The target was a bacterial VOC domain-containing protein, possibly a single domain of a larger chain.

Target sequence: MRNDIGLTHVALAAKNIDSSIDFYRRYANMHIMHERIDKEIDKRVVWLSDKTRPFVLVLVQSQNPTPILGPFAHLGVGCKDKAEVDQLCMQAKQEGILAKDATDSGYPVGYWAFIHDPDGHVLEVSYGQEIGLTVQNTEI

Starting nanobody: EVQLVESGGGVVQPGGSLRLSCVASRIILSDYVIAWYRQTPGNQRDWLATIFISGLLNYADSVKGRFTVSRDNAKNTVYLQMNSLRPEDTALYYCRDLNNGYWGQGTLVTVSS

Predicted structure:
Amino acid sequence: MRNDIGLTHVALAAKNIDSSIDFYRRYANMHIMHERIDKEIDKRVVWLSDKTRPFVLVLVQSQNPTPILGPFAHLGVGCKDKAEVDQLCMQAKQEGILAKDATDSGYPVGYWAFIHDPDGHVLEVSYGQEIGLTVQNTEI
Amino acid sequence: EVQLVESGGGVVQPGGSLRLSCVASRIILSDYVIAWYRQTPGNQRDWLATIFISGLLNYADSVKGRFTVSRDNAKNTVYLQMNSLRPEDTALYYCRDLNNGYWGQGTLVTVSS
């Protein structure tokens, strides 16, 4: 039974997909679920997931990866605690890819930072947004 | 084996300018994130600037407005243009491909009267 109802993916253009795979593995705990050369566009396509839910980040090879996400058009991933946010920020600083240092804005914004992927797409890493609980408790 | 080679260092007076070059063998630089660092004796390497694959630029506060990164794809070269140089800019300068983590020998910049 296949039931892909709801939000299943976001697609990003990436010039060097191998660099992007490495970034999302290191900063977002994502791993390859699928890869192919797409017949219609003749470009490499990779699906990445952290396996926490039925959702993939789709990377599509592009010589000109535009538009670039960010800020306020970005992906977000939740961390287990503030210390994990700090650890990723320290790593991102050392690599020169930190876009916005960790800021404690309190619930519902949380403790968050922005990091650039290899193409410049913004990834937010955060703790304390309580998105799962909010979604569970909100009535439609 | 990828190697990045820095060049263009030298001795300049305060307020002067230099342009550093980062060239690579065996890779196309525009496919990689390239960053500039510098190091003074006895200290850790400090990040200065990054050029992302898309051409997006990021600068450390200490050099913003004085240093500019650019890329010439036809020459497979990344440049660091350094203006309004100060004695505290004296250091060994490195470029680095963030994917491979390789450090070259660096190029020495000395800002002295």

The site combined the target's K15–S19 stretch, the helix end and loop at Q94–I97, and the turn between strands at H116–G120. The nanobody met it with all three CDR loops and framework residues Y37 and W47. Numbering is sequential along each chain and follows no antibody scheme. All structures and changes in binding described here were computed, not measured.

## Step 1: N58T

The N58T variant was predicted to bind far less avidly than the starting design. In CDR2, N58 had hydrogen-bonded to the backbone of target L98. Threonine may have been too short to do so, but the variant had no reliable pose, leaving the cause uncertain.

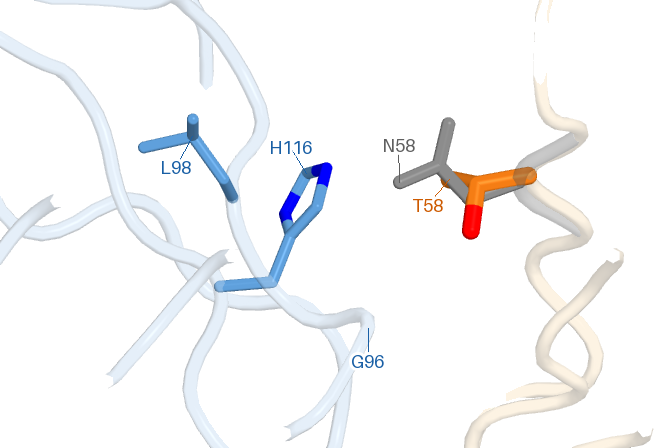
N58T laid onto the earlier pose, with the old side chain gray, the new one orange, and target G96, L98 and H116 blue. Only one of the repeated predictions is pictured each time, with dashes for its possible hydrogen bonds; the text follows the consensus of the predictions, so the two can differ.

## Step 2: V33L

For predicted binding, V33L was very harmful. CDR1 residue V33 had rested against target P118, and the mutant could not be placed with confidence. Leucine's extra carbon may have crowded a close fit against the rigid proline ring.

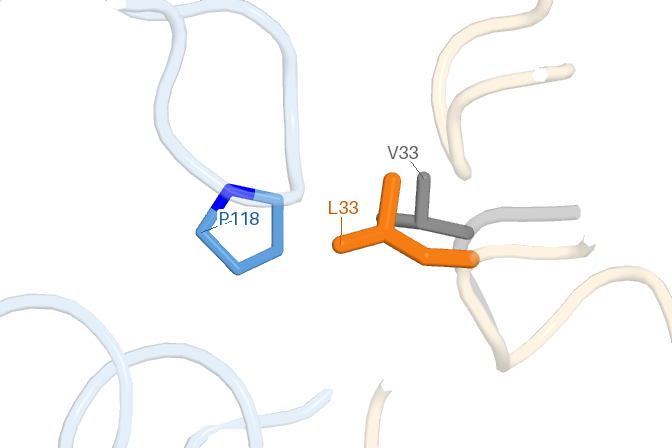
V33L beside target P118.

## Step 3: F52T and N58Q

The variant carrying F52T and N58Q was expected to bind much less strongly. In CDR2, F52 had lain against target I97, H116, P118 and G120, while N58 bonded to the target backbone. No dependable pose remained. Losing the broad aromatic ring was a plausible cause, though the two mutations were not separated.

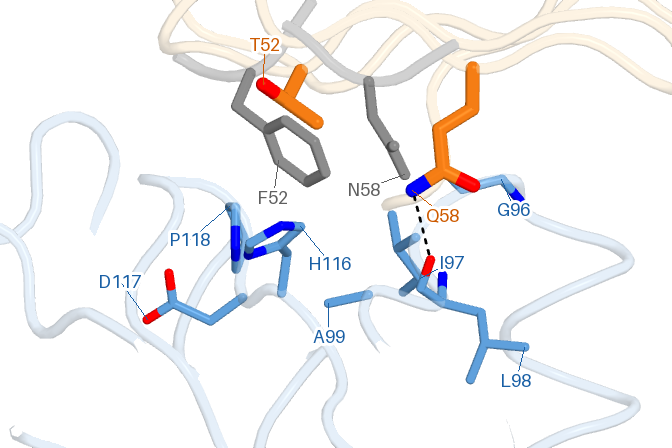
F52T and N58Q near target I97, L98, H116 and P118.

## Step 4: L56V

With L56V, computed affinity fell sharply. L56 in CDR2 had touched target H116 and G120. Valine is also hydrophobic but shorter, so it perhaps could not reach them, although its placement was too uncertain to tell.

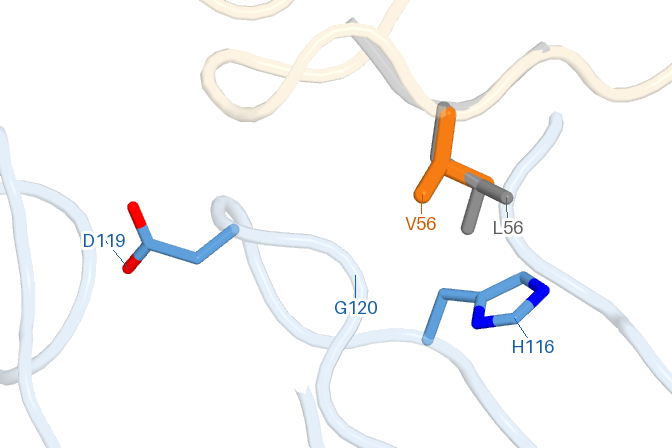
L56V near target H116, D119 and G120.

## Step 5: T50Y

After T50Y, the modelled interface was plausibly far less stable. The hydroxyl of CDR2 residue T50 had bonded to the backbone of target G96. The variant found no convincing pose, perhaps because tyrosine was too bulky to sit so near the target's main chain.

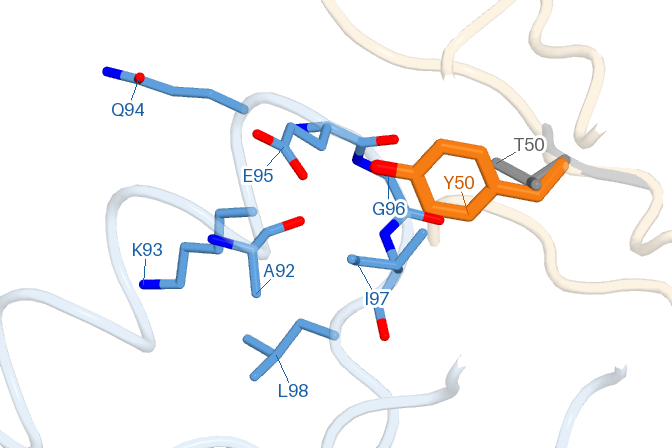
T50Y laid onto the earlier pose, beside target A92 through L98.

## Step 6: T50N

Next came T50N, and predicted affinity worsened greatly. Asparagine can form hydrogen bonds, yet no trustworthy pose emerged to show one with target G96. Together with step 5, this suggested that threonine's size and shape mattered as well as its polarity.

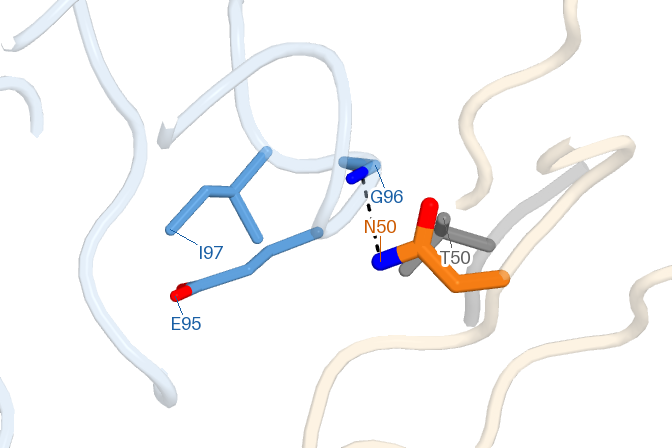
T50N near target E95, G96 and I97.

## Step 7: Y32L and L56N

The variant with Y32L and L56N was predicted to bind far less avidly than the starting design, still the best so far. Y32 in CDR1 had only grazed target N16 and S19, whereas L56 had leaned on target H116 and G120. Making position 56 polar may have spoiled that packing, but the pose was unresolved and either mutation could have contributed.

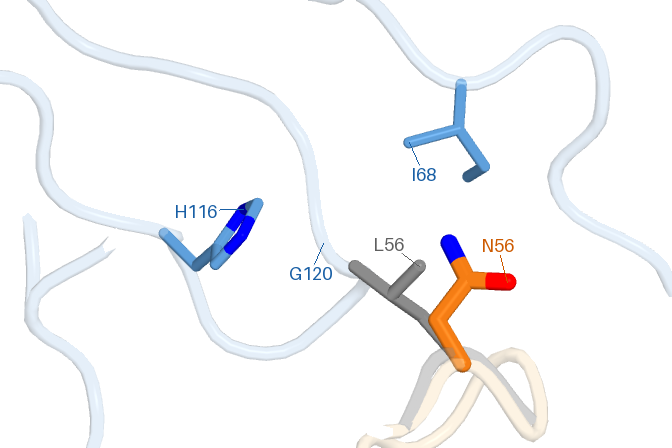
L56N laid onto the earlier pose, near target I68, H116 and G120.

## Step 8: I53T

I53T benefited predicted binding and was carried forward. This CDR2 residue kept its contact with target K15 and its backbone-to-backbone hydrogen bond with target P118. It gave up packing against that proline but gained a hydrogen bond to target D119. Threonine is branched like isoleucine, and its hydroxyl probably suited this partly charged surface better.

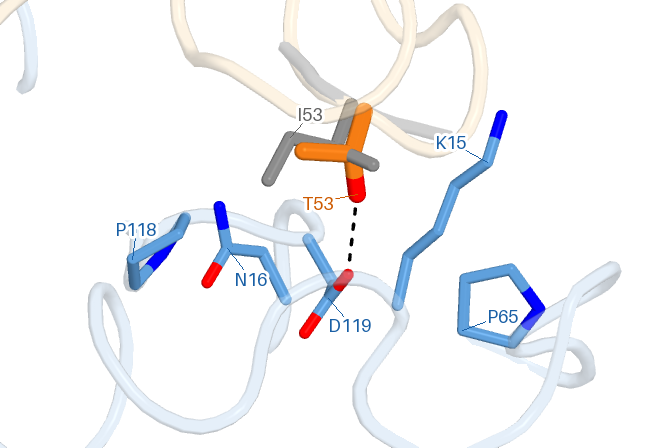
I53T among target K15, P118 and D119.

## Step 9: A35Y and T53Q

With A35Y and T53Q, the nanobody was expected to bind much less strongly than the new best design. A35 in CDR1 had made no lasting target contact, and the variant lacked a credible pose. Glutamine may have overshot target D119, or tyrosine may have disturbed the nanobody's own packing.

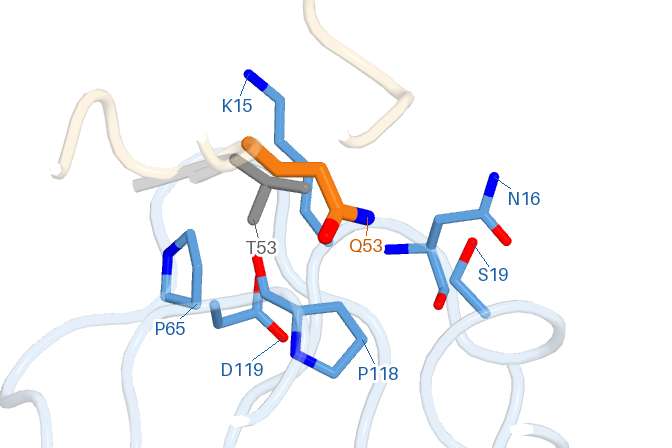
T53Q near target K15, P118 and D119.

## Step 10: F52R

For F52R, computed affinity dropped steeply. The phenyl ring had covered target I97 and the whole H116–G120 turn, and without it the binding position became uncertain. A flexible, charged arginine was probably a poor substitute for that flat, nonpolar surface.

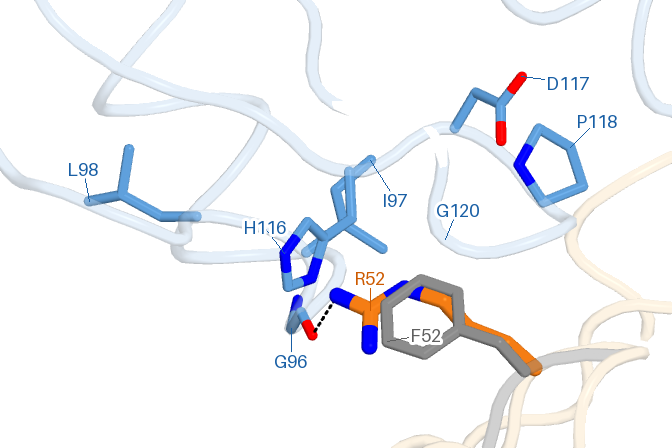
F52R facing target I97, H116, P118 and G120.

## Step 11: L98H and N99P

After L98H and N99P in CDR3, the modelled interface was plausibly more stable, and both joined T53 in the best design so far. Binder H98 still lay against target E95, as leucine had, and added a hydrogen bond to its backbone. Binder P99 lost asparagine's hydrogen bond and packing with target S19 and only brushed target D22 and R26. The gain could have come from the new bond, from proline stiffening the loop, or from both.

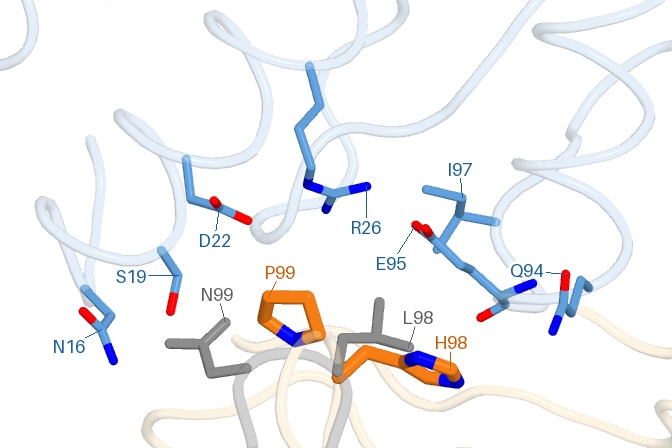
L98H and N99P near target S19, D22, R26 and E95.

## Step 12: L56H

L56H followed, and predicted affinity worsened. Histidine stayed against target H116 and even hydrogen-bonded to it, but lost leucine's contact with target G120. The new bond apparently did not repay the lost packing or the cost of removing water from a polar ring.

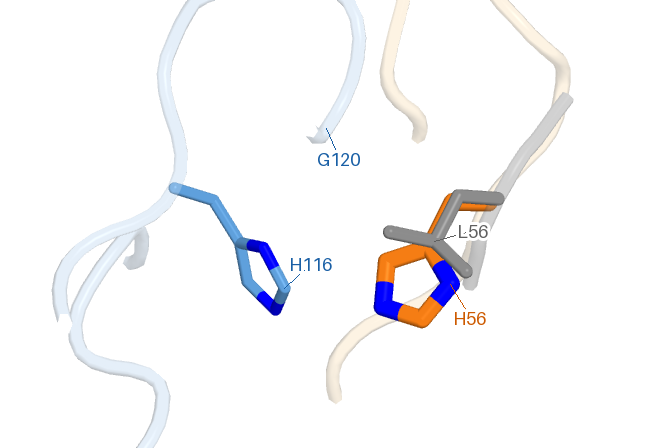
L56H beside target H116 and G120.

## Step 13: T53I and H98L

The variant with T53I and H98L, both reversions, was predicted to bind less avidly than the best design so far. Binder I53 regained packing against target P118 but lost the side-chain hydrogen bonds to it and to D119. Binder L98 lost the bond to target E95 and merely skimmed that residue and I97. Although binder P99 settled against target R26, the lost polar contacts seemed to matter more.

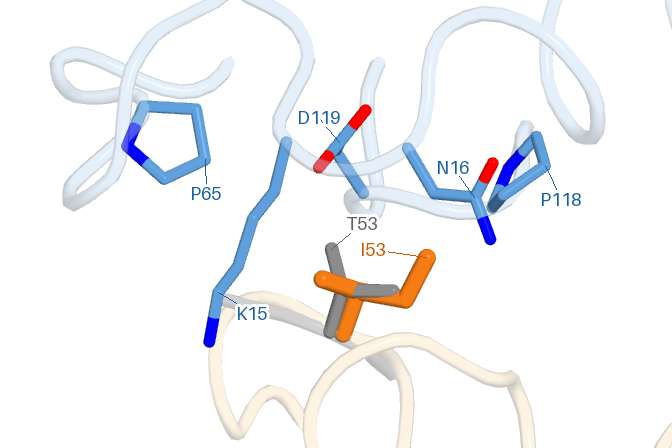
T53I near target K15, P118 and D119.

## Step 14: I34V

For predicted binding, I34V was essentially inconsequential, and it was not kept. Neither side chain made a persistent target contact from this CDR1 position, which probably explained why trimming a carbon mattered so little.

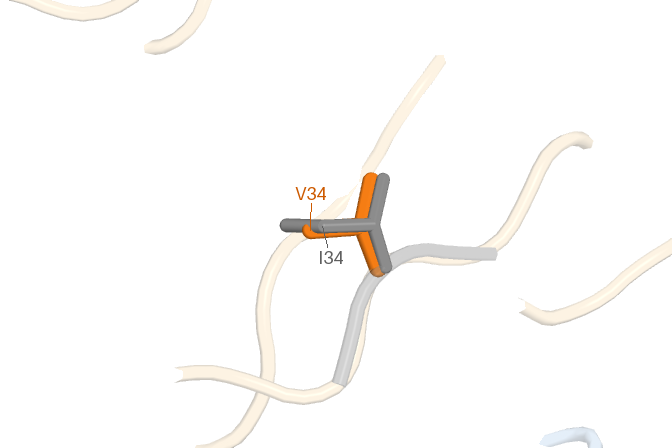
I34V, with no target residue near enough to draw.

## Step 15: F52D and L56F

The variant with F52D and L56F was expected to bind much less strongly. Both original side chains had pressed against target H116 and G120, and their replacements gave no reliable pose. Aspartate may have put an unwelcome charge near target D117 and D119, while the effect of the larger residue at 56 could not be judged separately.

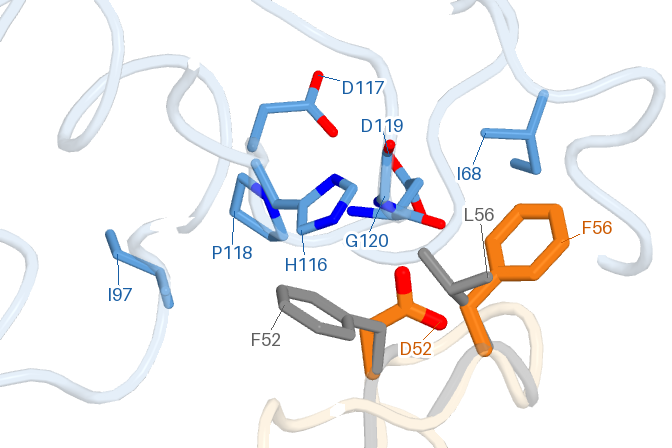
F52D and L56F laid onto the earlier pose, near target I97 and H116 through G120.

## Step 16: S54R

With S54R, computed affinity fell. S54 in CDR2 had touched target I68 and hydrogen-bonded to the backbone of target D119. Arginine kept the former contact but lost that bond, reaching instead to bond with target N64 and the backbone of P65. Binder N58 also gained a bond to the backbone of target G96. The small serine's hold on the turn was apparently worth more than these additions.

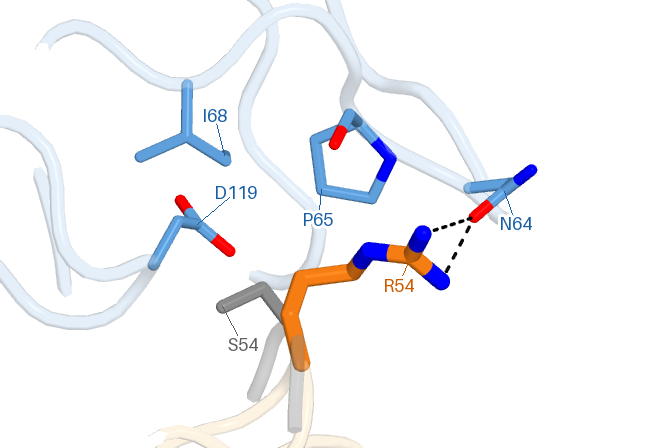
S54R near target N64, P65, I68 and D119.

## Step 17: N58T and H98P

After N58T and H98P, the modelled interface was plausibly more stable, and both were carried forward. Binder T58 lost the bond to the backbone of target L98 and made only glancing contact with target G96 and H116. Binder P98 stayed against target E95 but no longer bonded to it.

These contacts did not explain the gain. Adjacent prolines may have held CDR3 in a favorable shape, but H98P was never tried alone. N58T had been very damaging in step 1, so its effect seemed to depend on the surrounding sequence.

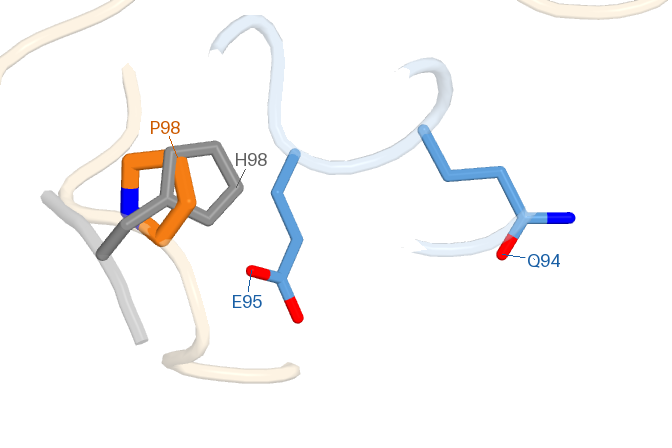
H98P beside target Q94 and E95.

## Step 18: S30Q and R96E

S30Q and R96E came together, and predicted affinity worsened. In CDR1, Q30 retained serine's hydrogen bonds to target K15 and added packing against it. In CDR3, E96 lost arginine's bond to the backbone of target Q94 and made no steady contact in its place. Elsewhere, binder Y37 gained a bond to the backbone of target G96, while binder R71 came near the likewise positive target K15. The lost bond and this repulsion were plausible causes, though neither mutation was isolated.

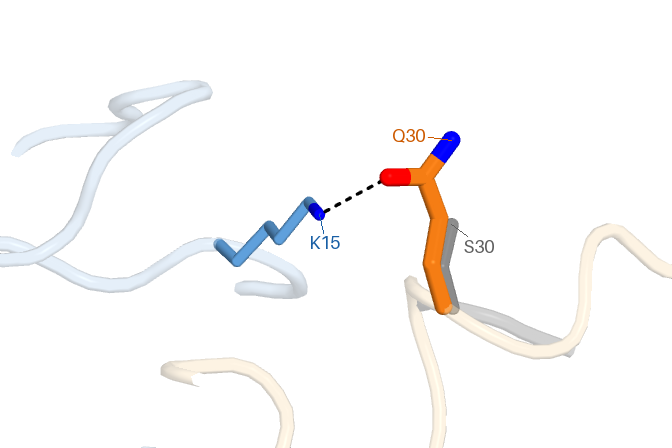
S30Q beside target K15.

## The best design and what the target wants

The best design came from step 17. It carried I53T, N58T, L98P and N99P, had a confidently modelled interface, and was predicted to bind far better than the starting nanobody.

Final sequence: EVQLVESGGGVVQPGGSLRLSCVASRIILSDYVIAWYRQTPGNQRDWLATIFTSGLLTYADSVKGRFTVSRDNAKNTVYLQMNSLRPEDTALYYCRDPPNGYWGQGTLVTVSS

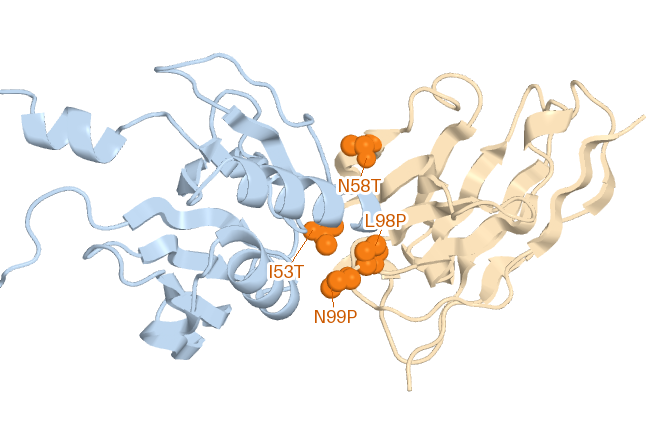
The final complex, with the target pale blue, the binder pale orange, and side chains that differ from the start as orange spheres.

The predictions favored a close fit around the target's H116–G120 turn: aromatic F52, compact V33 and nonpolar L56 for packing, with the small hydroxyl residues T53 and S54 for hydrogen bonds. Around target Q94–G96, they favored keeping binder T50 and probably R96, both bonded to the backbone. Binder Y37 and W47 also met that stretch, and binder D31 formed a salt bridge with target K15, but these were never varied. In CDR3, prolines at 98 and 99, resting against target E95 and R26, were favored only as parts of paired changes, as was T58 in CDR2.

The predictions argued against enlarging the side chains at binder positions 33, 50 and 54, replacing the ring at 52 with a charge, and making 56 shorter or polar. They did not consistently reward extra hydrogen bonds, and seemed to favor them where the side chain also fitted the space.